Interviewer: The target is the DNA ligase D-like protein from Actinoplanes, a predicted 3'-phosphoesterase.

Target sequence: MRPAFVLHDHRKPRPHFDLRLEEDGVLRSWAVPRGLPTESGKNRLAVAVPDHDLDHLTYTDSDKSIADIGWWEQEDRNDKRFVFTLHGRDGSHRYALIHTDGVNWLLLRTKDQPQQ

Starting minibinder: MLSDKQLTALIAELLDEYEREHGWRASRRARNALRVAVKFIAAGKDVTRAEVKEMVFNLGREHHYADKEAAANQ

Here is the predicted structure of the unmutated complex.
């Protein structure tokens, strides 16, 4: 079964994105103020936030829309590094989340990318 | 090429500069997170002071506004 992901475009309290990955019956979630990096070298802050219920995968309102949706797969993972591929509307892209301190993570786009 | 110690000191200096310019003080955790992130990005590379400043100021701004967002929300 392919686990789902959603990228929410969220306007409150200030404009940001939320990346949510289905795992273990919940949505593992990070706020990503400037959205996913579009190329290697444009690294972003990601802030871990509490898990959400799965019904949030398709949730929208006047302040929250779906910027991307699809499925994801794990490439590598330990307590410090989480490498995954998102299979979204515009193709497949690989990212890494590097835990830096507390709820703060570094989100980067890996140099090697899957073929589209 | 900067040594690990030189890079660490430069990051701290540049974050202090950001804090003075913007009237904001990074939490201990934000300062640690920023240092780890910049060192990860710079690992094995011959980076200039200007490049380190760009990294520190960009990530500093991200943390700075995340603090403002948290304060405004509950």
């Amino acid at each position: 079964m392919r686990p789902a992901f959603v990228l929410h475009d969220h306007r409150k309290p200030r404009p940001h994105f939320d990346l949510r990955l289905e795992e273990d019956g919940v949505l593992r979630s990070w706020a990503v103020p400037r959205g996913l990096p579009t190329e290697s070298g444009k690294n972003r802050l990601a802030v871990a936030v509490p898990d959400h219920d799965l019904d949030h995968l398709t949730y929208t309102d006047s302040d929250k829309s779906i910027a991307d949706i699809g499925w994801w797969e794990q490439e590598d993972r330990n307590d410090k590094r989480f490498v995954f591929t998102l299979h979204g509307r515009d193709g497949s892209h690989r990212y890494a989340l590097i835990h830096t301190d507390g709820v703060n993570w570094l989100l980067l786009r890996t140099k090697d990318q899957p073929q589209q | 090429m900067l040594s690990d110690k030189q890079l660490t000191a430069l990051i701290a200096e540049l974050l202090d500069e950001y804090e003075r310019e913007h009237g904001w003080r990074a939490s201990r955790r934000a300062r640690n997170a920023l240092r780890v992130a910049v060192k990860f990005i710079a690992a094995g590379k011959d980076v200039t002071r200007a490049e380190v400043k760009e990294m520190v100021f960009n990530l500093g701004r991200e943390h700075h506004y995340a603090d403002k967002e948290a304060a405004a929300n509950q």

All structures and changes in binding discussed here are computed predictions, unconfirmed by measurement.

How does the first mutant, A33Y+V36M+N73T, compare with the start as the reference?

Designer: On binder helix 2, A33 rests against target T100 and N104, and V36 against T100. On helix 3, N73 touches target P13. Predicted binding is greatly reduced, and no reliable bound pose emerges. The larger side chains may crowd the target around T100, but the three mutations cannot be judged separately.

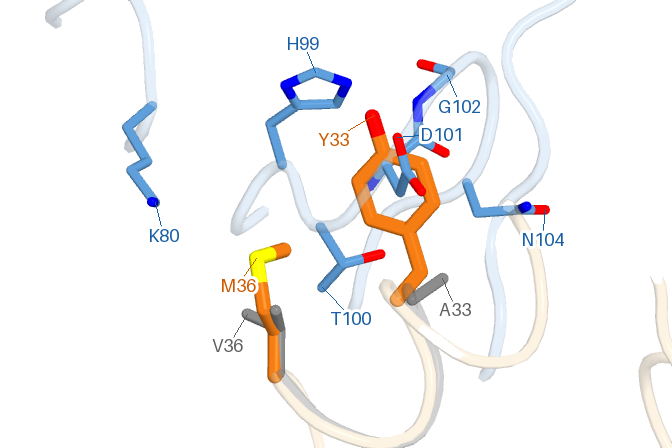
Binder A33Y+V36M overlaid on the reference pose near target T100, D101 and N104, with old side chains gray, new ones orange and target residues blue. In every panel, a dashed line is a polar contact in that particular model; the description keeps to bonds found in a majority of the models.

Interviewer: What about A30Y+K68D?

Designer: Binder A30, on helix 2, only grazes target N104, and K68, on helix 3, has no lasting partner. The pair is expected to hurt badly. The binder's placement becomes uncertain, so there are no contacts to explain why.

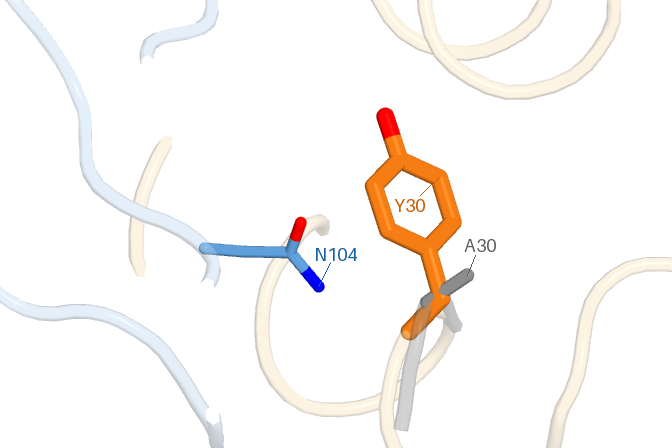
Binder A30Y overlaid on the reference pose beside target N104.

Interviewer: How does F40Y+Y65E+K68Y fare?

Designer: Binder F40, on helix 2, lies on the hydrophobic strand residues I98, L106 and L108 of the target. On helix 3, Y65 just brushes target R14, and K68 is free. The modelled interface improves greatly, and this mutant becomes the reference. Y40 covers target I98 and L108, E65 forms a salt bridge with target R34, and Y68 leans on target R14, while binder A33 loses touch with T100. An acid plausibly suits these arginine-bearing loops, though credit belongs to the set.

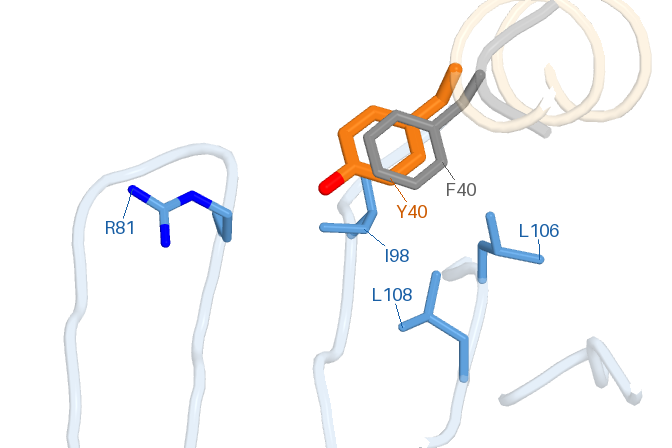
Binder F40Y with target R81, I98, L106 and L108.

Interviewer: And E62M+N73I?

Designer: Binder E62, on helix 3, nestles against target R34, R44 and L45, with a salt bridge to R44 and a hydrogen bond to the L45 backbone. N73 touches target P13. The modelled interface deteriorates sharply, leaving no dependable pose. Methionine cannot replace those polar bonds, a likely cost, although N73I may contribute.

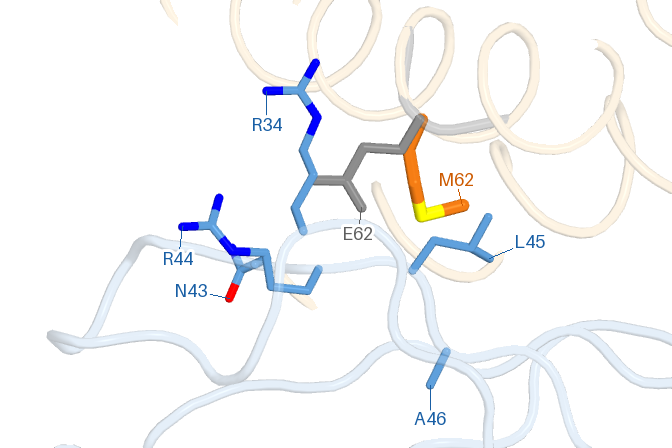
Binder E62M overlaid on the reference pose near target R34, R44 and L45.

Interviewer: What happens with A33L+E65D?

Designer: Binder A33 sits against target N104, and E65 pairs with target R34. Predicted binding falls steeply, and the binder cannot be placed with confidence. Leucine may be too bulky, or aspartate too short to reach its partner.

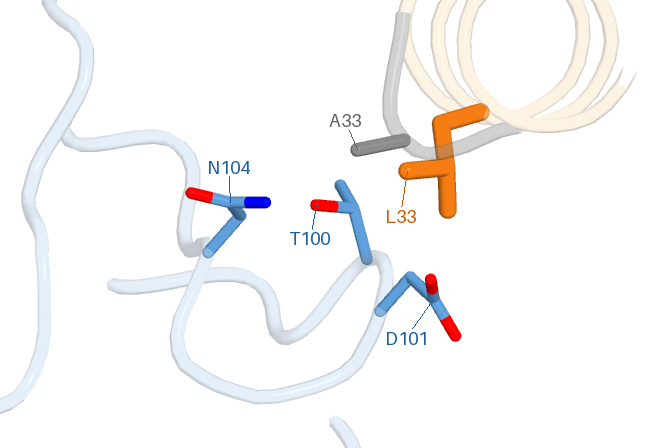
Binder A33L with target T100, D101 and N104.

Interviewer: What does R61P do?

Designer: Binder R61, on helix 3, lies near target R34, another positive charge. This mutation is expected to hurt a great deal. P61 makes no stable contact, and the binder adopts a different pose. Proline lacks the backbone hydrogen that a helix uses for bonding, so distortion probably outweighs any relief from repulsion.

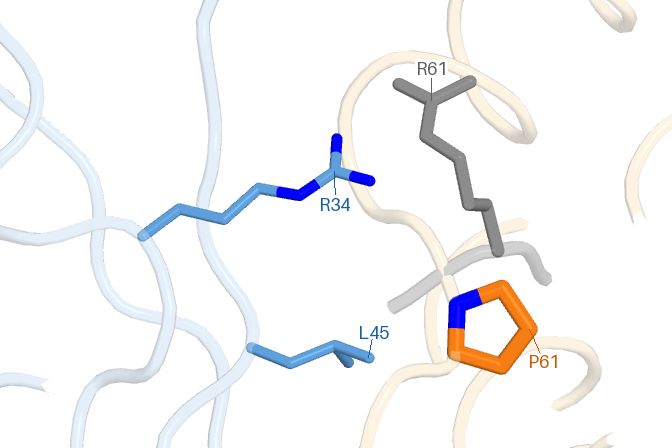
Binder R61P with target R34 and L45.

Interviewer: How about A37G+H63Y?

Designer: Binder A37, on helix 2, meets target L106, while H63, on helix 3, fits against target L45 and N104. Predicted binding is much reduced, with no trustworthy pose. Glycine could loosen the helix or tyrosine could overfill the histidine's space, and this mutant cannot tell those apart.

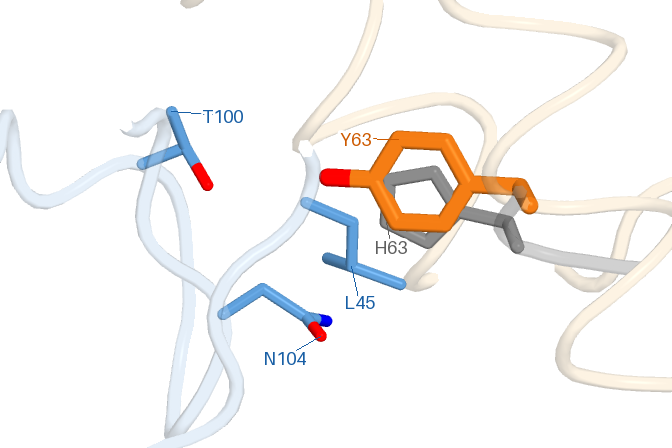
Binder H63Y with target L45, T100 and N104.

Interviewer: And I41Y on its own?

Designer: Binder I41, on helix 2, presses against target N43 and L106. The modelled interface deteriorates severely. The tyrosine only skims target G41 and N43 and no longer reaches L106. Its long ring seems a poor substitute for a compact, branched hydrophobic side chain.

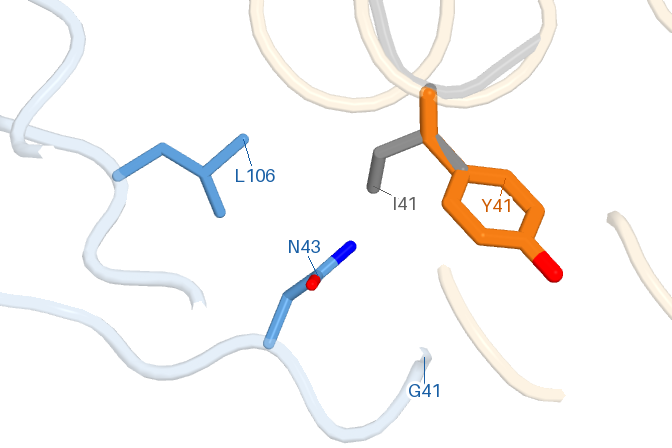
Binder I41Y with target G41, N43 and L106.

Interviewer: What is predicted for A33K?

Designer: The binder's alanine contacts target N104. Replacing it greatly reduces predicted binding, and no convincing pose remains. This mutation acts alone, so position 33 itself is sensitive. Taken with the tyrosine and leucine mutants, it suggests there is little room there.

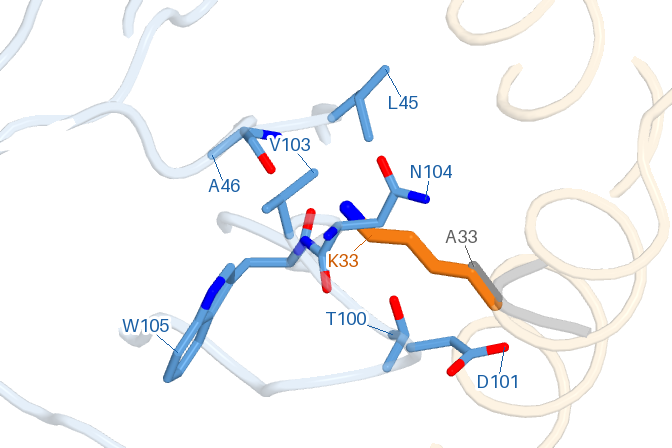
Binder A33K overlaid on the reference pose near target T100, D101 and N104.

Interviewer: Where does V36T+K45D+E62W land?

Designer: Binder V36 touches target T100, the loop residue K45 has no regular contact, and E62 bonds to target R44 and L45 while lying against R34. The combination is expected to hurt heavily, and its pose is unresolved. Losing the acid at 62 is again a plausible cause, but again it is not isolated.

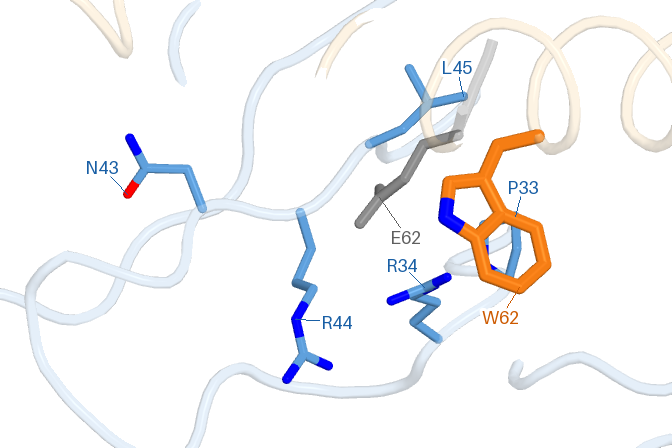
Binder E62W with target R34, R44 and L45.

Interviewer: What about Y40D+I41P+N73A?

Designer: Binder Y40 covers target I98 and L108, I41 meets target N43 and L106, and N73 touches target P13. Predicted binding drops far below the reference, without a credible pose. The mutant removes two neighbouring packing side chains and puts proline in helix 2, either of which could be responsible.

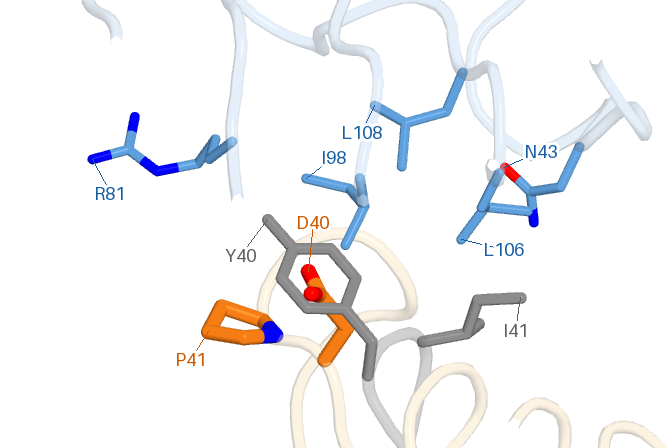
Binder Y40D+I41P overlaid on the reference pose near target N43, I98, L106 and L108.

Interviewer: How does E69L compare?

Designer: Binder E69, on helix 3, lies against target P13. Predicted binding is improved, and this mutant becomes the reference. Leucine keeps P13 and adds target R14 and H16, although binder N73 slips off P13. The glutamate had no salt bridge, so a nonpolar side chain probably makes better use of the proline and histidine rings.

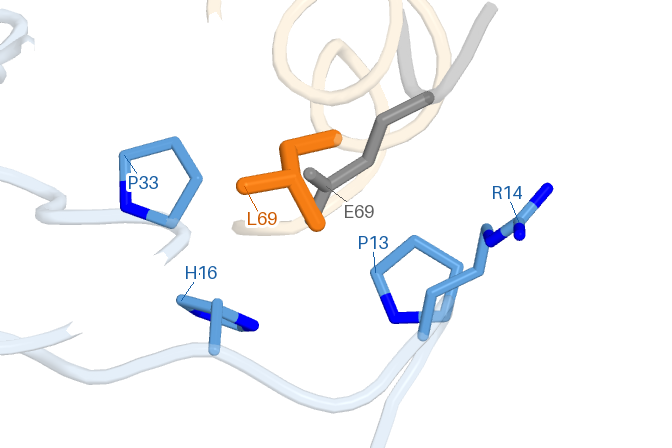
Binder E69L with target P13, R14, H16 and P33.

Interviewer: And E62D+Y68K?

Designer: Binder E62 holds its salt bridge to target R44 and its hydrogen bond to the L45 backbone, while Y68 rests on target R14. The pair is expected to help, and it is carried forward as the reference. D62 keeps the backbone bond and now pairs with target R34, to which binder N58 gains hydrogen bonds. K68, the starting residue restored, lies on R14 despite their like charges. Meanwhile binder E65 gives up R34, L69 leaves R14, and binder K45 comes near the similarly positive target K111. The shorter acid may allow a better arrangement around R34, though its effect cannot be separated from Y68K.

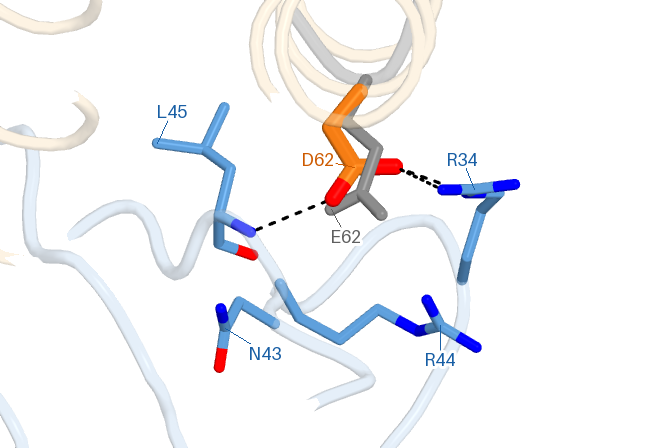
Binder E62D with target R34, N43, R44 and L45.

Interviewer: What does E65Q do?

Designer: In this reference, binder E65 forms a salt bridge with target R14 and touches target P33. Predicted binding is essentially unchanged, so the reference stays. Glutamine loses the bridge and only brushes P33, which suggests that this charge pair adds little here.

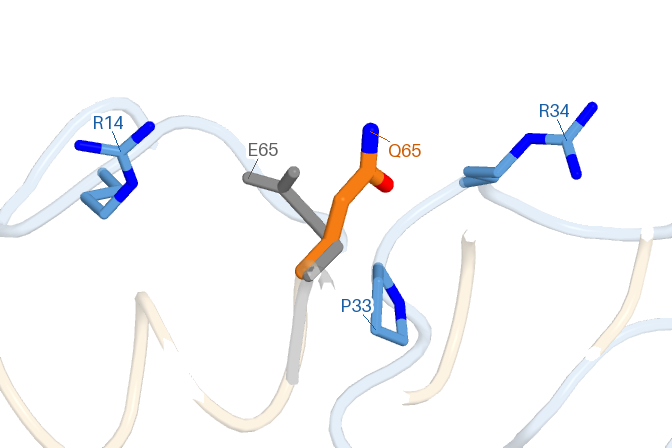
Binder E65Q with target R14, P33 and R34.

Interviewer: How about A33I+N73D?

Designer: Binder A33 touches target N104, and N73 is back against target P13. The modelled interface deteriorates greatly. I33 reaches target D101 as well as N104, and D73 stays on P13. However, binder R29 loses its packing against target D101 and G102, and binder N32 its hydrogen bond to D101. A new salt bridge from binder E54 to target K42 and renewed contact between L69 and target R14 do not compensate. Bulk at 33 probably displaces its neighbours, though N73D may share the blame.

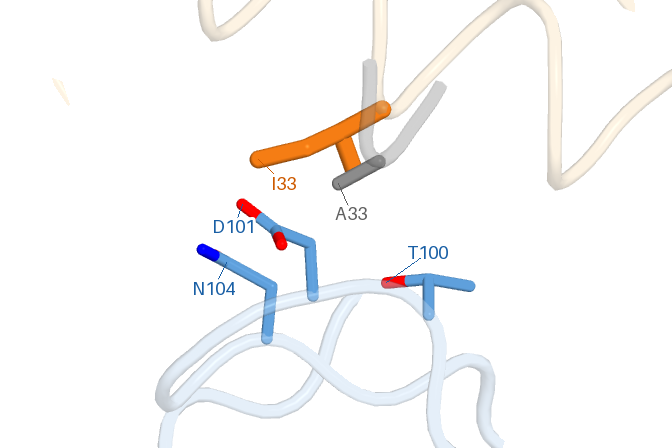
Binder A33I with target T100, D101 and N104.

Interviewer: What happens with Y40E+L59I+R61E?

Designer: Binder Y40 now covers target I98, L106 and L108. On helix 3, L59 lies against target R44 and L106, and R61 against target R34. Predicted binding stays about level, and the reference is kept. E40 retains I98 and pairs with target K80, I59 meets target N43 and R44, and E61 forms a salt bridge with R34. The new charge pairs may offset the lost hydrophobic packing.

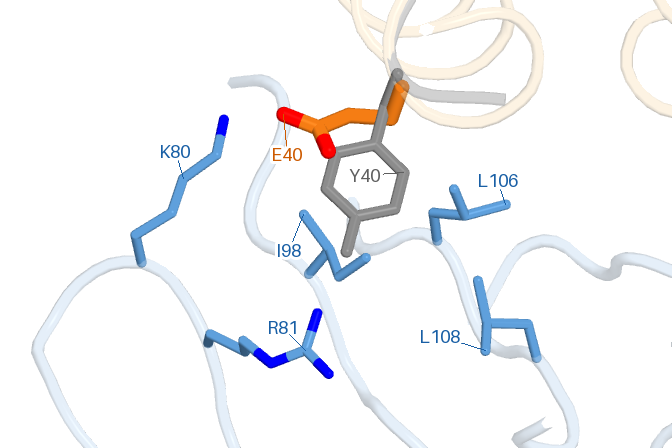
Binder Y40E with target K80, I98, L106 and L108.

Interviewer: And A37M?

Designer: Binder A37 contacts only target L106. Predicted binding is reduced. Methionine spreads over target T100, N104, W105 and L106, but binder R29 and N32 lose their packing against target D101, and R29 also leaves G102. The long side chain seems to gain its contacts by lifting that part of helix 2 away.

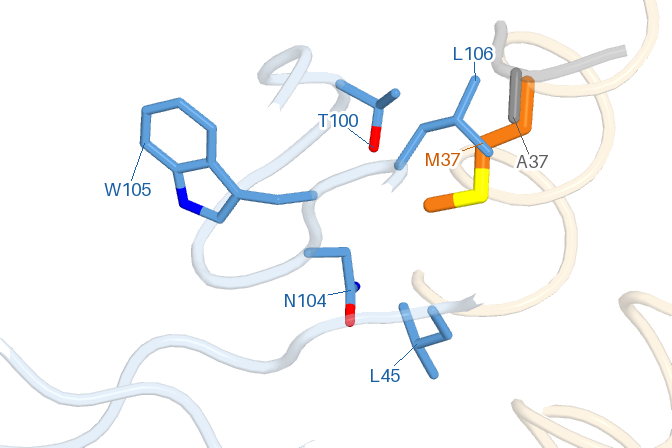
Binder A37M with target T100, N104, W105 and L106.

Interviewer: What about A37G alone?

Designer: From the same alanine against target L106, the modelled interface comes out about as good, and the reference stands. Glycine makes only glancing contact with target T100 and L106, so the methyl group appears dispensable. That points to H63Y as the likelier problem in A37G+H63Y, although the reference has changed since then.

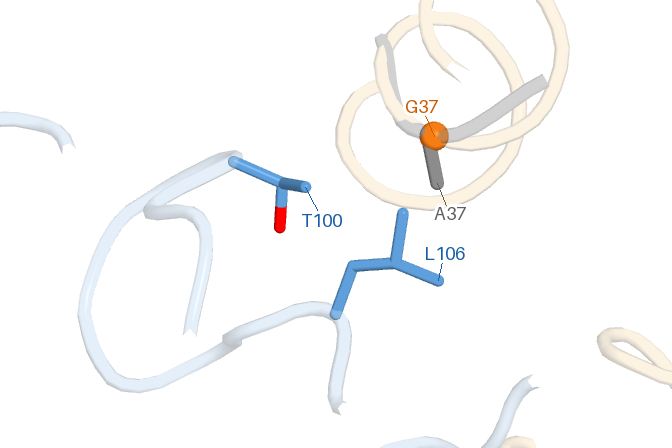
Binder A37G with target T100 and L106.

Interviewer: Which design ranks best overall?

Designer: It is the start with F40Y+E62D+Y65E+E69L, position 68 having returned to lysine. Its predicted binding is far better than the start's, and its interface is modelled with confidence.

Final sequence: MLSDKQLTALIAELLDEYEREHGWRASRRARNALRVAVKYIAAGKDVTRAEVKEMVFNLGRDHHEADKLAAANQ

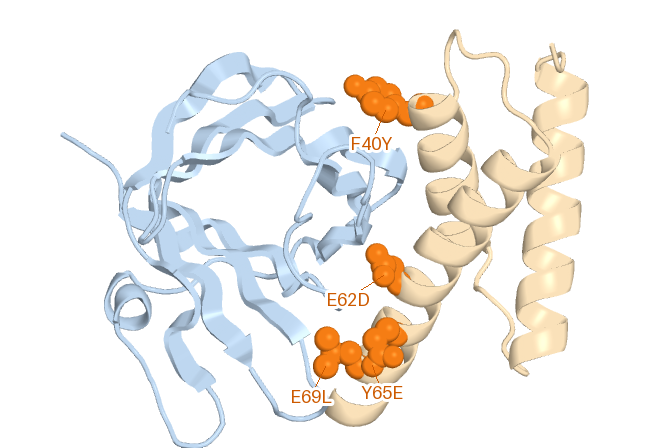
The whole final complex, with the target pale blue, the binder pale orange and side chains that differ from the start as orange spheres.

Interviewer: What does this target want from a binder?

Designer: The predictions favor a helix 2 that lies close to the target's strands. That means alanine at binder position 33 and alanine or glycine at 37, apparently leaving R29 and N32 within reach of target D101. They favor isoleucine at 41 against target N43 and L106. Tyrosine at 40 suits target I98, L106 and L108, though glutamate is tolerated alongside L59I+R61E.

On helix 3, they favor an acid at 62 that bonds to the target's L45 backbone and a nearby arginine, with aspartate in the best design. They also favor leucine at 69 against target P13 and H16, and probably histidine at 63 against target L45 and N104. Position 65 accepts glutamate or glutamine.

They argue against bulk at 33 or 37, tyrosine at 41 and proline within the helices, and less directly against large nonpolar side chains at 62. Extra contacts at one position are not expected to help when they cost the neighbouring residues theirs.